The target is a DUF4369 domain-containing protein from Halpernia, possibly a single domain of it.

Target sequence: MKFLFISLFLVLCSCKTNGDEQARAYIEGKITTSLSTNLVELQLKSENVLISKTTLDPSKNFVLSGPLLGKTFFLVSNQKIKKFTASAILKISKDSLILEFPAGKTYINDLELTLNK

Starting nanobody, numbered sequentially along the chain: QVQLVESGGGLVQAGGSLRLSCAASGNIANALIMGWYRQTPGSQRELVATIFRRGNIFAGNTNYVDSVKGRFTISGDNAKNTVYLQMSSLKPEDTAVYYCNLFLRNPGRNPVYDYWGQGTQVTVSS

The predicted pose of the binder on its target:
Amino acid sequence: MKFLFISLFLVLCSCKTNGDEQARAYIEGKITTSLSTNLVELQLKSENVLISKTTLDPSKNFVLSGPLLGKTFFLVSNQKIKKFTASAILKISKDSLILEFPAGKTYINDLELTLNK
Amino acid sequence: QVQLVESGGGLVQAGGSLRLSCAASGNIANALIMGWYRQTPGSQRELVATIFRRGNIFAGNTNYVDSVKGRFTISGDNAKNTVYLQMSSLKPEDTAVYYCNLFLRNPGRNPVYDYWGQGTQVTVSS
């Protein structure tokens, strides 16, 4: 009897937990650049593993999203980031190619980047 | 709730082709992205391909890791909740477990969450 009740509860808990167990980075953003958009590539990396990438399309809006393998993740641009704004506090690398996202901020929908030519 | 079921894996000779399928069931009205990731023993899951939703089908923008570009194609079923990975010109280095992934947008939540299938083995013999 107790095993049957445990099994039923586990089934109910599985239905409850499917969304909560799979952490993910999700970035929506917009780019200002004079470069042709096909020259702009953005990547997300977690634990030094590529989890998402995109080439910019003519709308200059982008989405990057992939599974987190650790607590932080990084946006890597193939073009120098001249300026960035977001509601989260981000750190930029000295070469201006990498943005570091803080732990616990995995959904960002207001990233704006200005890329150099 | 959402479930993902992969199929179509198997053993194939180098240069051959396979088509992987991922059928999504449940409420996916807020789905934005489906994708394929692959993993070899001792490594983390890595990107293979993603496809964005446009309207109520997966027919939006696609993205690929460079190593599969021109050989693999991700596409959606026009009728429904299924995404395919057509794999051509397969190489031994494509050997991996391939996982289907679905992201449902849930704005206002941090962190956000996604769903994974159980994986399907692809083995490419040399």
């Amino acid at each position: 009897m107790k095993f049957l009740f445990i099994s039923l509860f586990l089934v109910l808990c599985s239905c409850k937990t499917n969304g909560d167990e799979q952490a993910r980075a999700y970035i929506e953003g917009k780019i200002t650049t004079s470069l042709s958009t096909n020259l702009v590539e953005l990547q997300l990396k977690s634990e030094n593993v590529l989890i998402s990438k995109t080439t910019l399309d003519p709308s200059k809006n982008f989405v990057l999203s992939g599974p987190l393998l650790g607590k932080t993740f990084f946006l890597v641009s193939n073009q120098k980031i001249k300026k960035f704004t977001a509601s989260a506090i981000l750190k930029i690398s000295k070469d201006s190619l990498i943005l570091e996202f803080p732990a616990g901020k995995t959904y960002i929908n207001d990233l704006e980047l200005t890329l150099n030519k | 709730q959402v479930q993902l079921v992969e199929s179509g894996g198997g053993l194939v000779q180098a240069g051959g082709s396979l088509r992987l399928s991922c059928a999504a069931s449940g409420n996916i009205a807020n789905a934005l992205i489906m994708g394929w990731y692959r993993q070899t023993p001792g490594s983390q899951r890595e990107l293979v391909a993603t496809i964005f939703r446009r309207g109520n089908i997966f027919a939006g923008n696609t993205n690929y890791v460079d190593s599969v570009k021109g050989r693999f194609t991700i596409s959606g079923d026009n009728a429904k909740n299924t995404v395919y990975l057509q794999m051509s010109s397969l190489k031994p280095e494509d050997t991996a477990v391939y996982y289907c992934n679905l992201f449902l947008r849930n704005p206002g939540r941090n962190p956000v969450y996604d769903y994974w299938g159980q994986g399907t083995q692809v083995t490419v013999s040399s």

All structures and outcomes here were predicted by computation and assessed at the binding interface, not measured.

## Mutant 1: R105F

In the binder's CDR3, R105 formed a salt bridge with target E28. R105F ranked better than the starting design and became the parent. The phenylalanine gave up the salt bridge and packed against target Y26 and Y107. Covering aromatic surface was probably worth more than an ion pair that must compete with water.

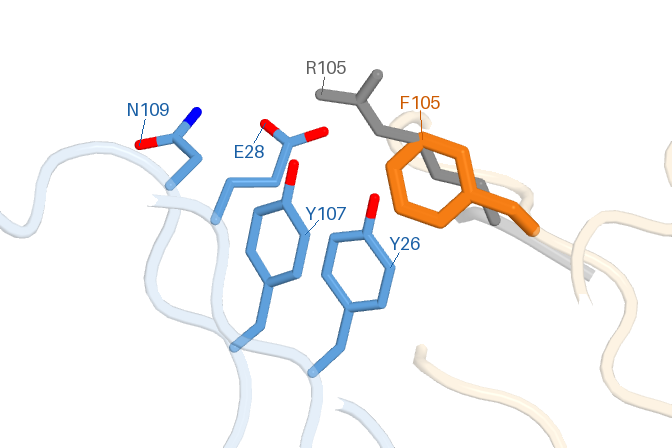
R105F near target Y26, E28 and Y107, with the old side chain gray, the new one orange and target residues blue. Only one of the repeated predictions is pictured each time, with dashes for its possible hydrogen bonds; the text follows the consensus of the predictions, so the two can differ.

## Mutant 2: I33Q and F103A

Binder I33, in CDR1, only grazed target R24 and S65, while F103, in CDR3, lay against R24 and Y26. The calculation favored I33Q with F103A, and both were kept.

Q33 hydrogen-bonded to target R24, and A103 still touched that arginine. Binder F105 left target Y26, but the loop gained contacts further along: N110 hydrogen-bonded to target T106, P111 packed on target Y107, and V112 paired backbones with R24. A polar partner for the arginine and less bulk beside it may both have helped.

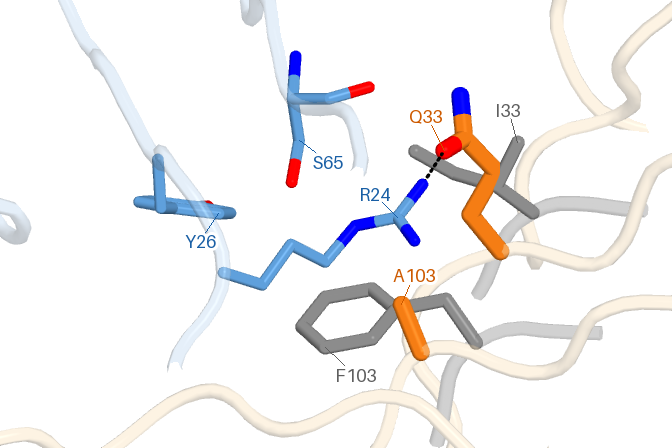
I33Q and F103A with target R24, Y26 and S65.

## Mutant 3: D114L

Binder D114, in CDR3, made a salt bridge with target R24, packed against R24 and P67, and shared a backbone hydrogen bond with Q22. D114L was predicted to be highly deleterious and was dropped. No reliable pose emerged. Leucine removed a charge and added greasy bulk, and this mutant alone could not show which mattered.

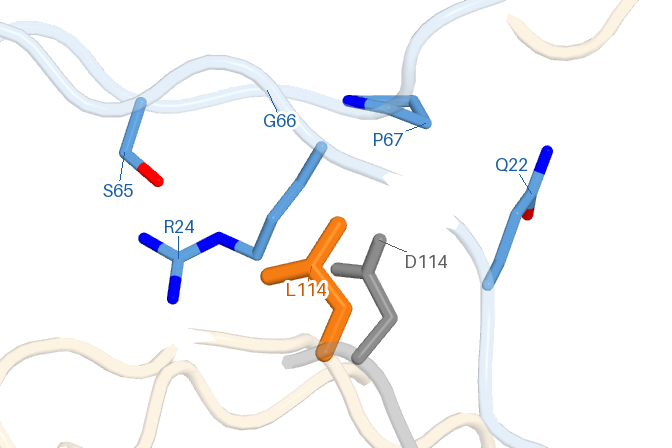
D114L with target Q22, R24 and P67.

## Mutant 4: F52L and V112A

F52, in the binder's CDR2, rested on target V63. Binder V112 packed against target R24, Y26 and Y107, besides its backbone bond to R24. Together, F52L and V112A ranked worse, so the parent stayed.

The pose shifted, L52 had no consistent partner, and A112 kept only its packing on target R24. The hydrogen bonds from binder Q33 and N110 also disappeared. Shrinking either hydrophobic side chain could have loosened the fit.

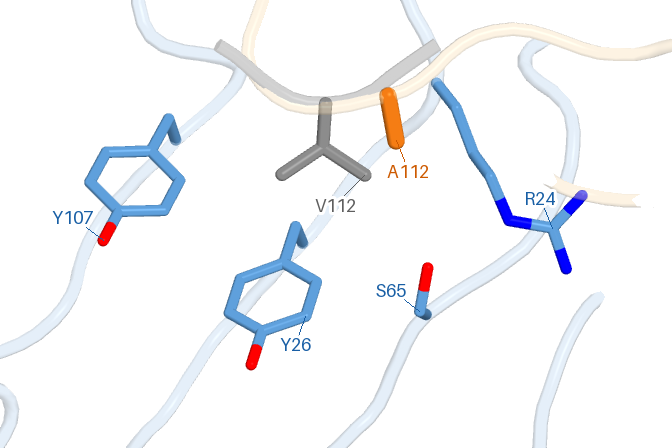
V112A with target R24, Y26 and Y107.

## Mutant 5: P111A and D114V

P111A changed the binder proline lying on target Y107, and D114V replaced the aspartate paired with target R24. The calculation strongly disfavored the pair, and neither was kept. The binder could not be placed with confidence. The resemblance to D114L cast suspicion on the branched hydrophobic residue at 114.

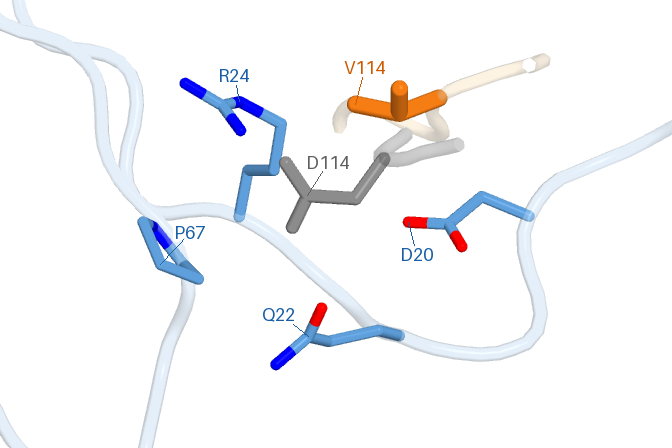
D114V with target Q22, R24 and P67.

## Mutant 6: F52W

F52W enlarged the CDR2 ring that touched target V63. It was predicted to strengthen binding greatly and was carried forward.

Tryptophan kept V63 and also reached target Y26 and S65, while binder N110 gained a hydrogen bond to the backbone of target G104. The broader ring probably covered more of the target's strand surface, consistent with the smaller leucine having lost its hold there.

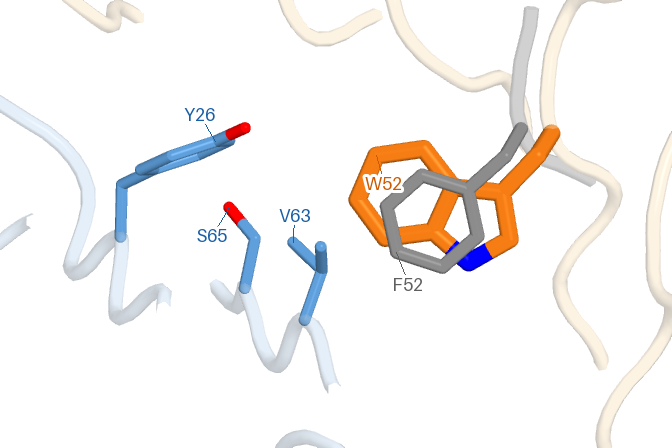
F52W with target Y26, V63 and S65.

## Mutant 7: Y113F and D114G

Binder Y113 packed against target Q22 and A23, and D114 still held its salt bridge to target R24. Y113F with D114G was predicted to be beneficial, giving a new parent.

F113 lay against target E21, and G114 paired its backbone with target Q22. In the binder framework, Q44 reached target E47 and W116 reached Q22, although N110 lost its hydrogen bonds. The salt bridge was therefore dispensable. Leucine and valine at 114 had more likely suffered from their bulk, whereas glycine could let the backbones approach closely.

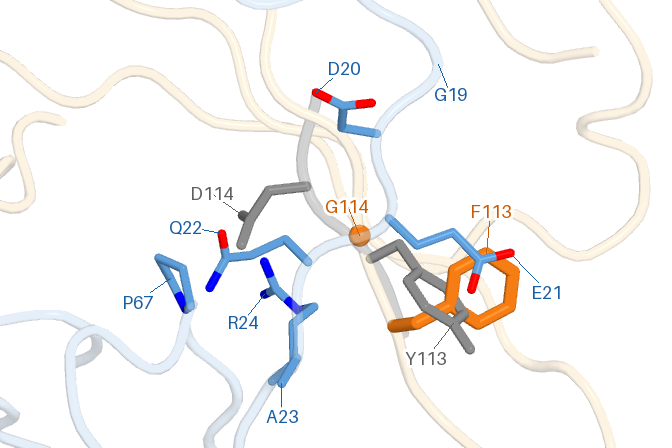
Y113F and D114G with target E21, Q22, A23 and R24.

## Mutant 8: A103V and Y115F

In CDR3, A103 touched target R24 and Y115 touched target E21. Combining A103V and Y115F ranked far worse, and the parent was retained.

V103 still packed on R24, F115 moved to target G19 and D20, and binder Q44 lost target E47. These modest changes did not explain so large a drop. Valine's branching beside the arginine was one possible cause, though the starting design had accommodated phenylalanine there.

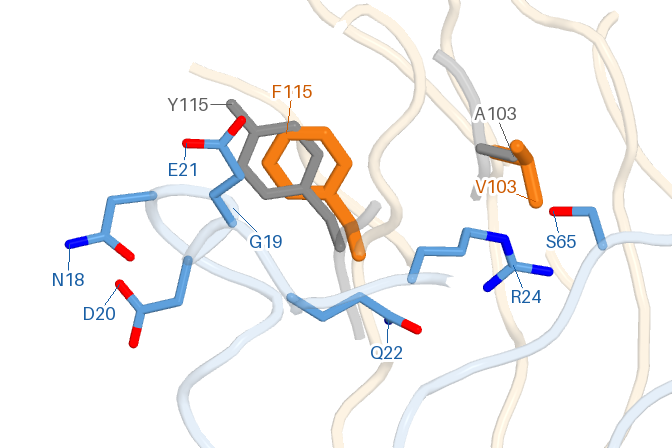
A103V and Y115F with target G19, D20, E21 and R24.

## Mutant 9: Q33Y

Q33Y replaced the CDR1 glutamine that hydrogen-bonded to target R24. The mutation was predicted to be very harmful and was discarded.

Yet tyrosine kept a hydrogen bond to R24, packed against R24 and S65, and bonded to the S65 backbone. The contacts offered no explanation, though a rigid ring may have crowded the arginine. Added contacts do not guarantee a better design.

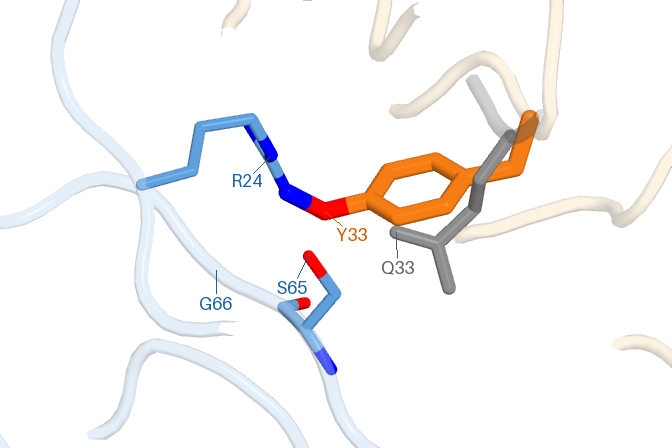
Q33Y with target R24, S65 and G66.

## Mutant 10: F113G and G114K

Binder F113 rested on target E21, next to the backbone bond between G114 and target Q22. F113G with G114K was predicted to weaken binding sharply, leaving the parent in place.

G113 made no lasting contact. K114 formed a salt bridge with target D20, but the Q22 backbone bond was gone and the pose shifted, taking binder Y37 off target I51 and V112 off target Y26. Lysine plausibly pushed the loop aside, and the missing ring may have contributed.

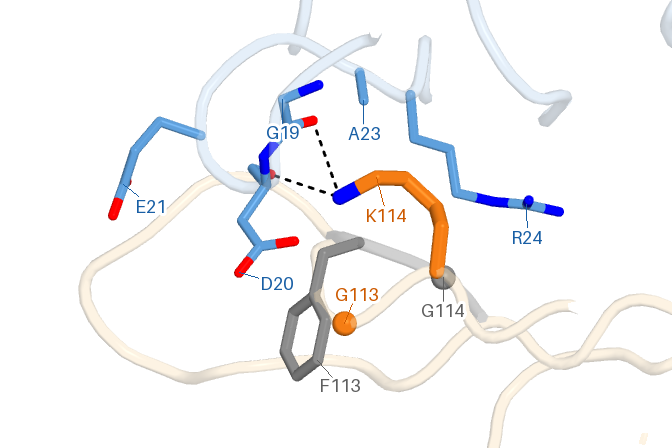
F113G and G114K with target D20, E21 and R24, the old binder laid onto the new pose.

## Mutant 11: N110S and F113V

Binder N110 now only brushed target T106, while F113 packed on target E21. N110S with F113V was predicted to be neutral and was not adopted. Serine stayed marginal and valine still reached E21, suggesting that position 113 did not need an aromatic ring.

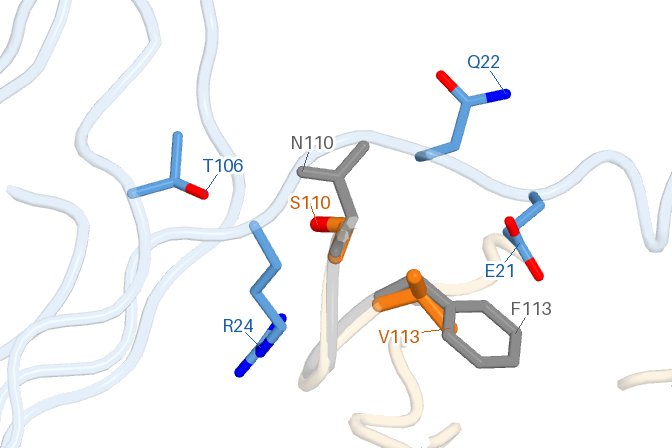
N110S and F113V with target E21 and T106.

## Mutant 12: Q33Y and V112D

Q33Y again replaced a hydrogen-bond partner of target R24, now alongside V112D at the valine touching target R24, Y26 and Y107. This mutant ranked far worse and was set aside.

It gave no trustworthy pose. Burying a carboxylate against aromatic rings is generally costly, but Q33Y had ranked far worse alone, so the aspartate's share was uncertain.

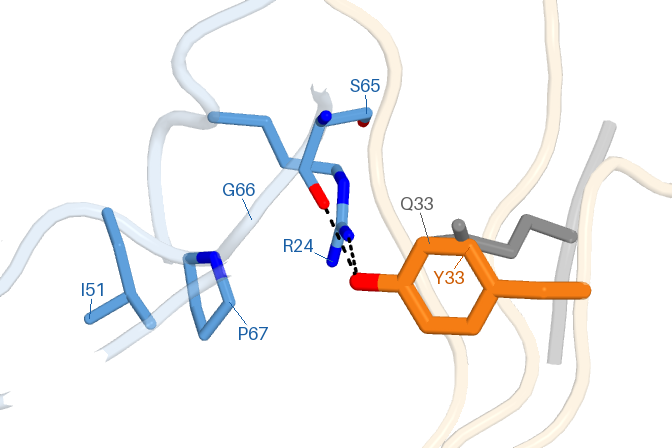
Q33Y with target R24, S65 and P67.

## Mutant 13: F113Y

F113Y restored the hydroxyl to the binder ring lying on target E21. The ranking hardly moved, and F113 stayed. Tyrosine made the same contact, which suggested that the gain in mutant 7 had come mainly from D114G.

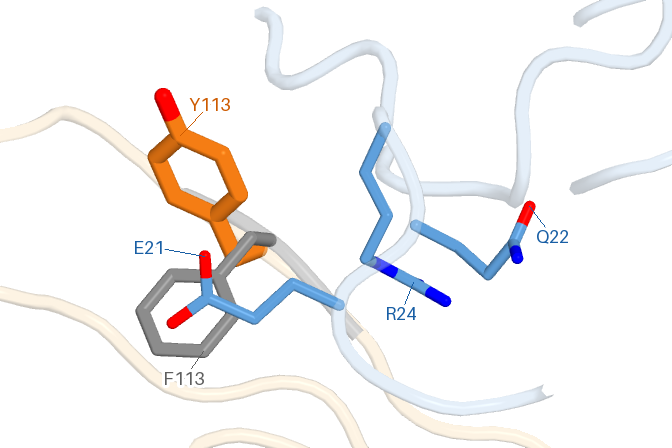
F113Y with target E21, Q22 and R24.

## Mutant 14: N110V and G114R

N110V altered the binder residue at the fringe of target T106, and G114R replaced the glycine bonded to the backbone of target Q22. The pair was heavily disfavored by the calculation and rejected.

No dependable pose was found. Since position 110 had tolerated serine, the likelier cause was arginine at 114, which brought both bulk and positive charge near target R24.

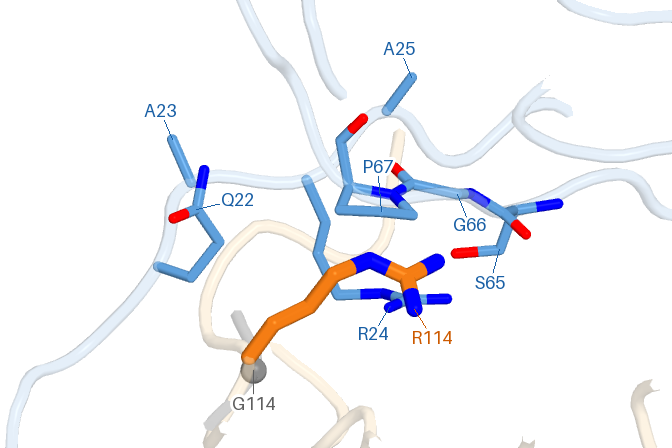
G114R with target Q22, A23 and R24, the variant laid onto the earlier design's pose.

## Mutant 15: Y115K

Binder Y115 packed against target E21. Y115K was predicted to be harmless but no improvement, so the parent stood. Lysine found no steady partner despite the acidic residues nearby, and binder Q44 lost target E47. The tyrosine's packing apparently contributed little.

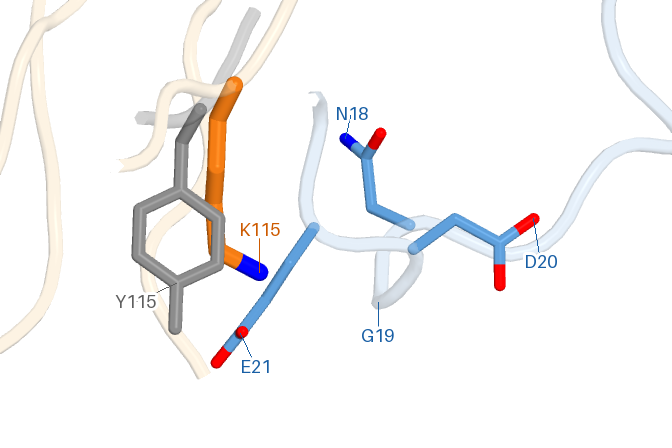
Y115K with target G19, D20 and E21.

## Mutant 16: Q33E and Y115R

Q33E put a charge on the binder residue bonded to target R24, and Y115R replaced the ring on target E21. The mutant ranked about level with the parent and was not carried forward.

E33 formed a salt bridge with R24. R115 packed along target G19, D20 and E21 and hydrogen-bonded to the G19 backbone. The cost of stripping water from the new charges may have offset these gains. Tolerance of both lysine and arginine at 115 also pointed toward A103V as the trouble in mutant 8.

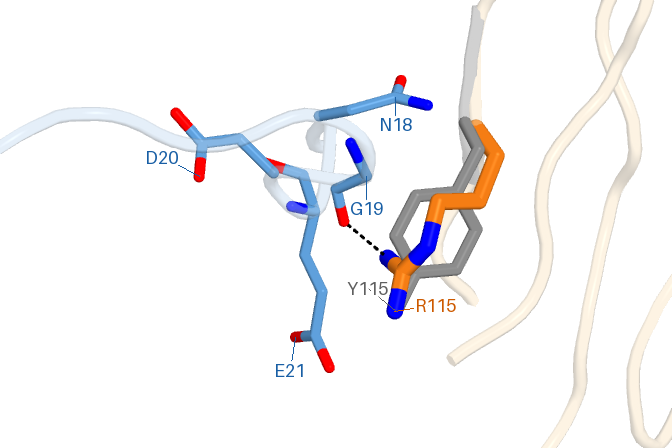
Y115R with target G19, D20 and E21.

## Mutant 17: N101P

N101, at the base of the binder's CDR3, hydrogen-bonded to target R24. N101P was predicted to be severely deleterious and was dropped. The complex had no well-defined pose. Proline could not replace the side-chain bond and, lacking a backbone NH, may also have distorted the strand leading into the loop.

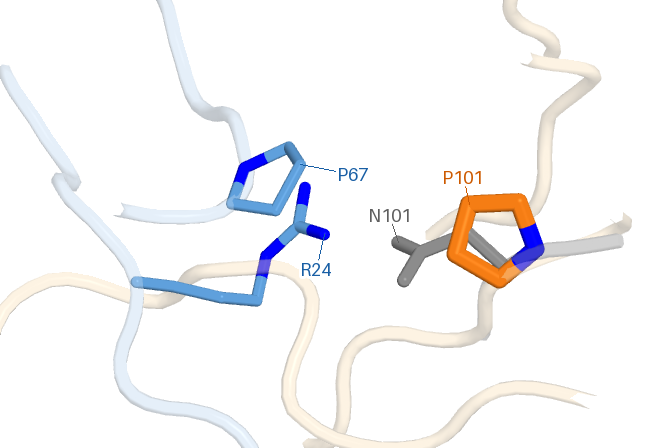
N101P with target R24 and P67, the variant laid onto the earlier design's pose.

## Mutant 18: P111A

P111A, this time alone, replaced the binder proline on target Y107. It was predicted to be neutral, and the parent was kept.

Alanine scarcely reached Y107, but binder F105 packed there instead, perhaps compensating. Although the parent had since changed, this supported D114V as the main problem in mutant 5.

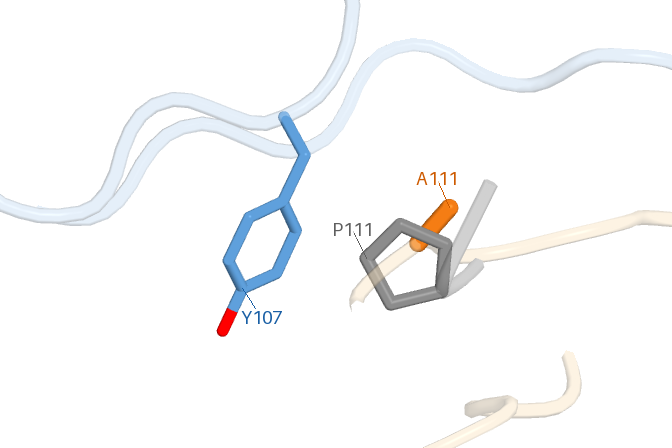
P111A with target Y107.

## The final design

The best design was mutant 7, carrying I33Q, F52W, F103A, R105F, Y113F and D114G. It ranked far better than the start, with a confidently predicted interface.

Final sequence: QVQLVESGGGLVQAGGSLRLSCAASGNIANALQMGWYRQTPGSQRELVATIWRRGNIFAGNTNYVDSVKGRFTISGDNAKNTVYLQMSSLKPEDTAVYYCNLALFNPGRNPVFGYWGQGTQVTVSS

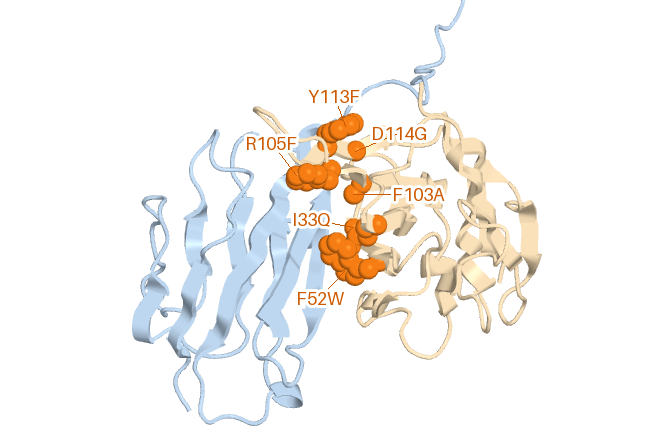
The final complex, with the target pale blue, the binder pale orange and side chains that differ from the start as orange spheres.

## What the target wants

The predictions favored an interface built around target R24, with binder N101 and a glutamine or glutamate at 33 as polar partners and alanine at 103 alongside. They also favored tryptophan at binder 52 over target V63, phenylalanine over arginine at 105, and glycine at 114 for backbone pairing with target Q22. Binder V112 against target Y26 and Y107 appeared worth keeping, although it was never changed alone.

The framework supplied the rest: binder Y37, Q44, L47 and N63 through D66 met the target stretch from E47 to K53, and W116 lay on target Q22 and P67. These positions went untested. Binder positions 110, 111, 113 and 115 tolerated several substitutions without gain.

The calculation argued against tyrosine at binder 33, proline at 101, and branched hydrophobic or long basic side chains at 114. Less certainly, it disfavored valine at 103 and smaller side chains at 52 or 112. Across the series, close fit appeared to matter more than salt bridges.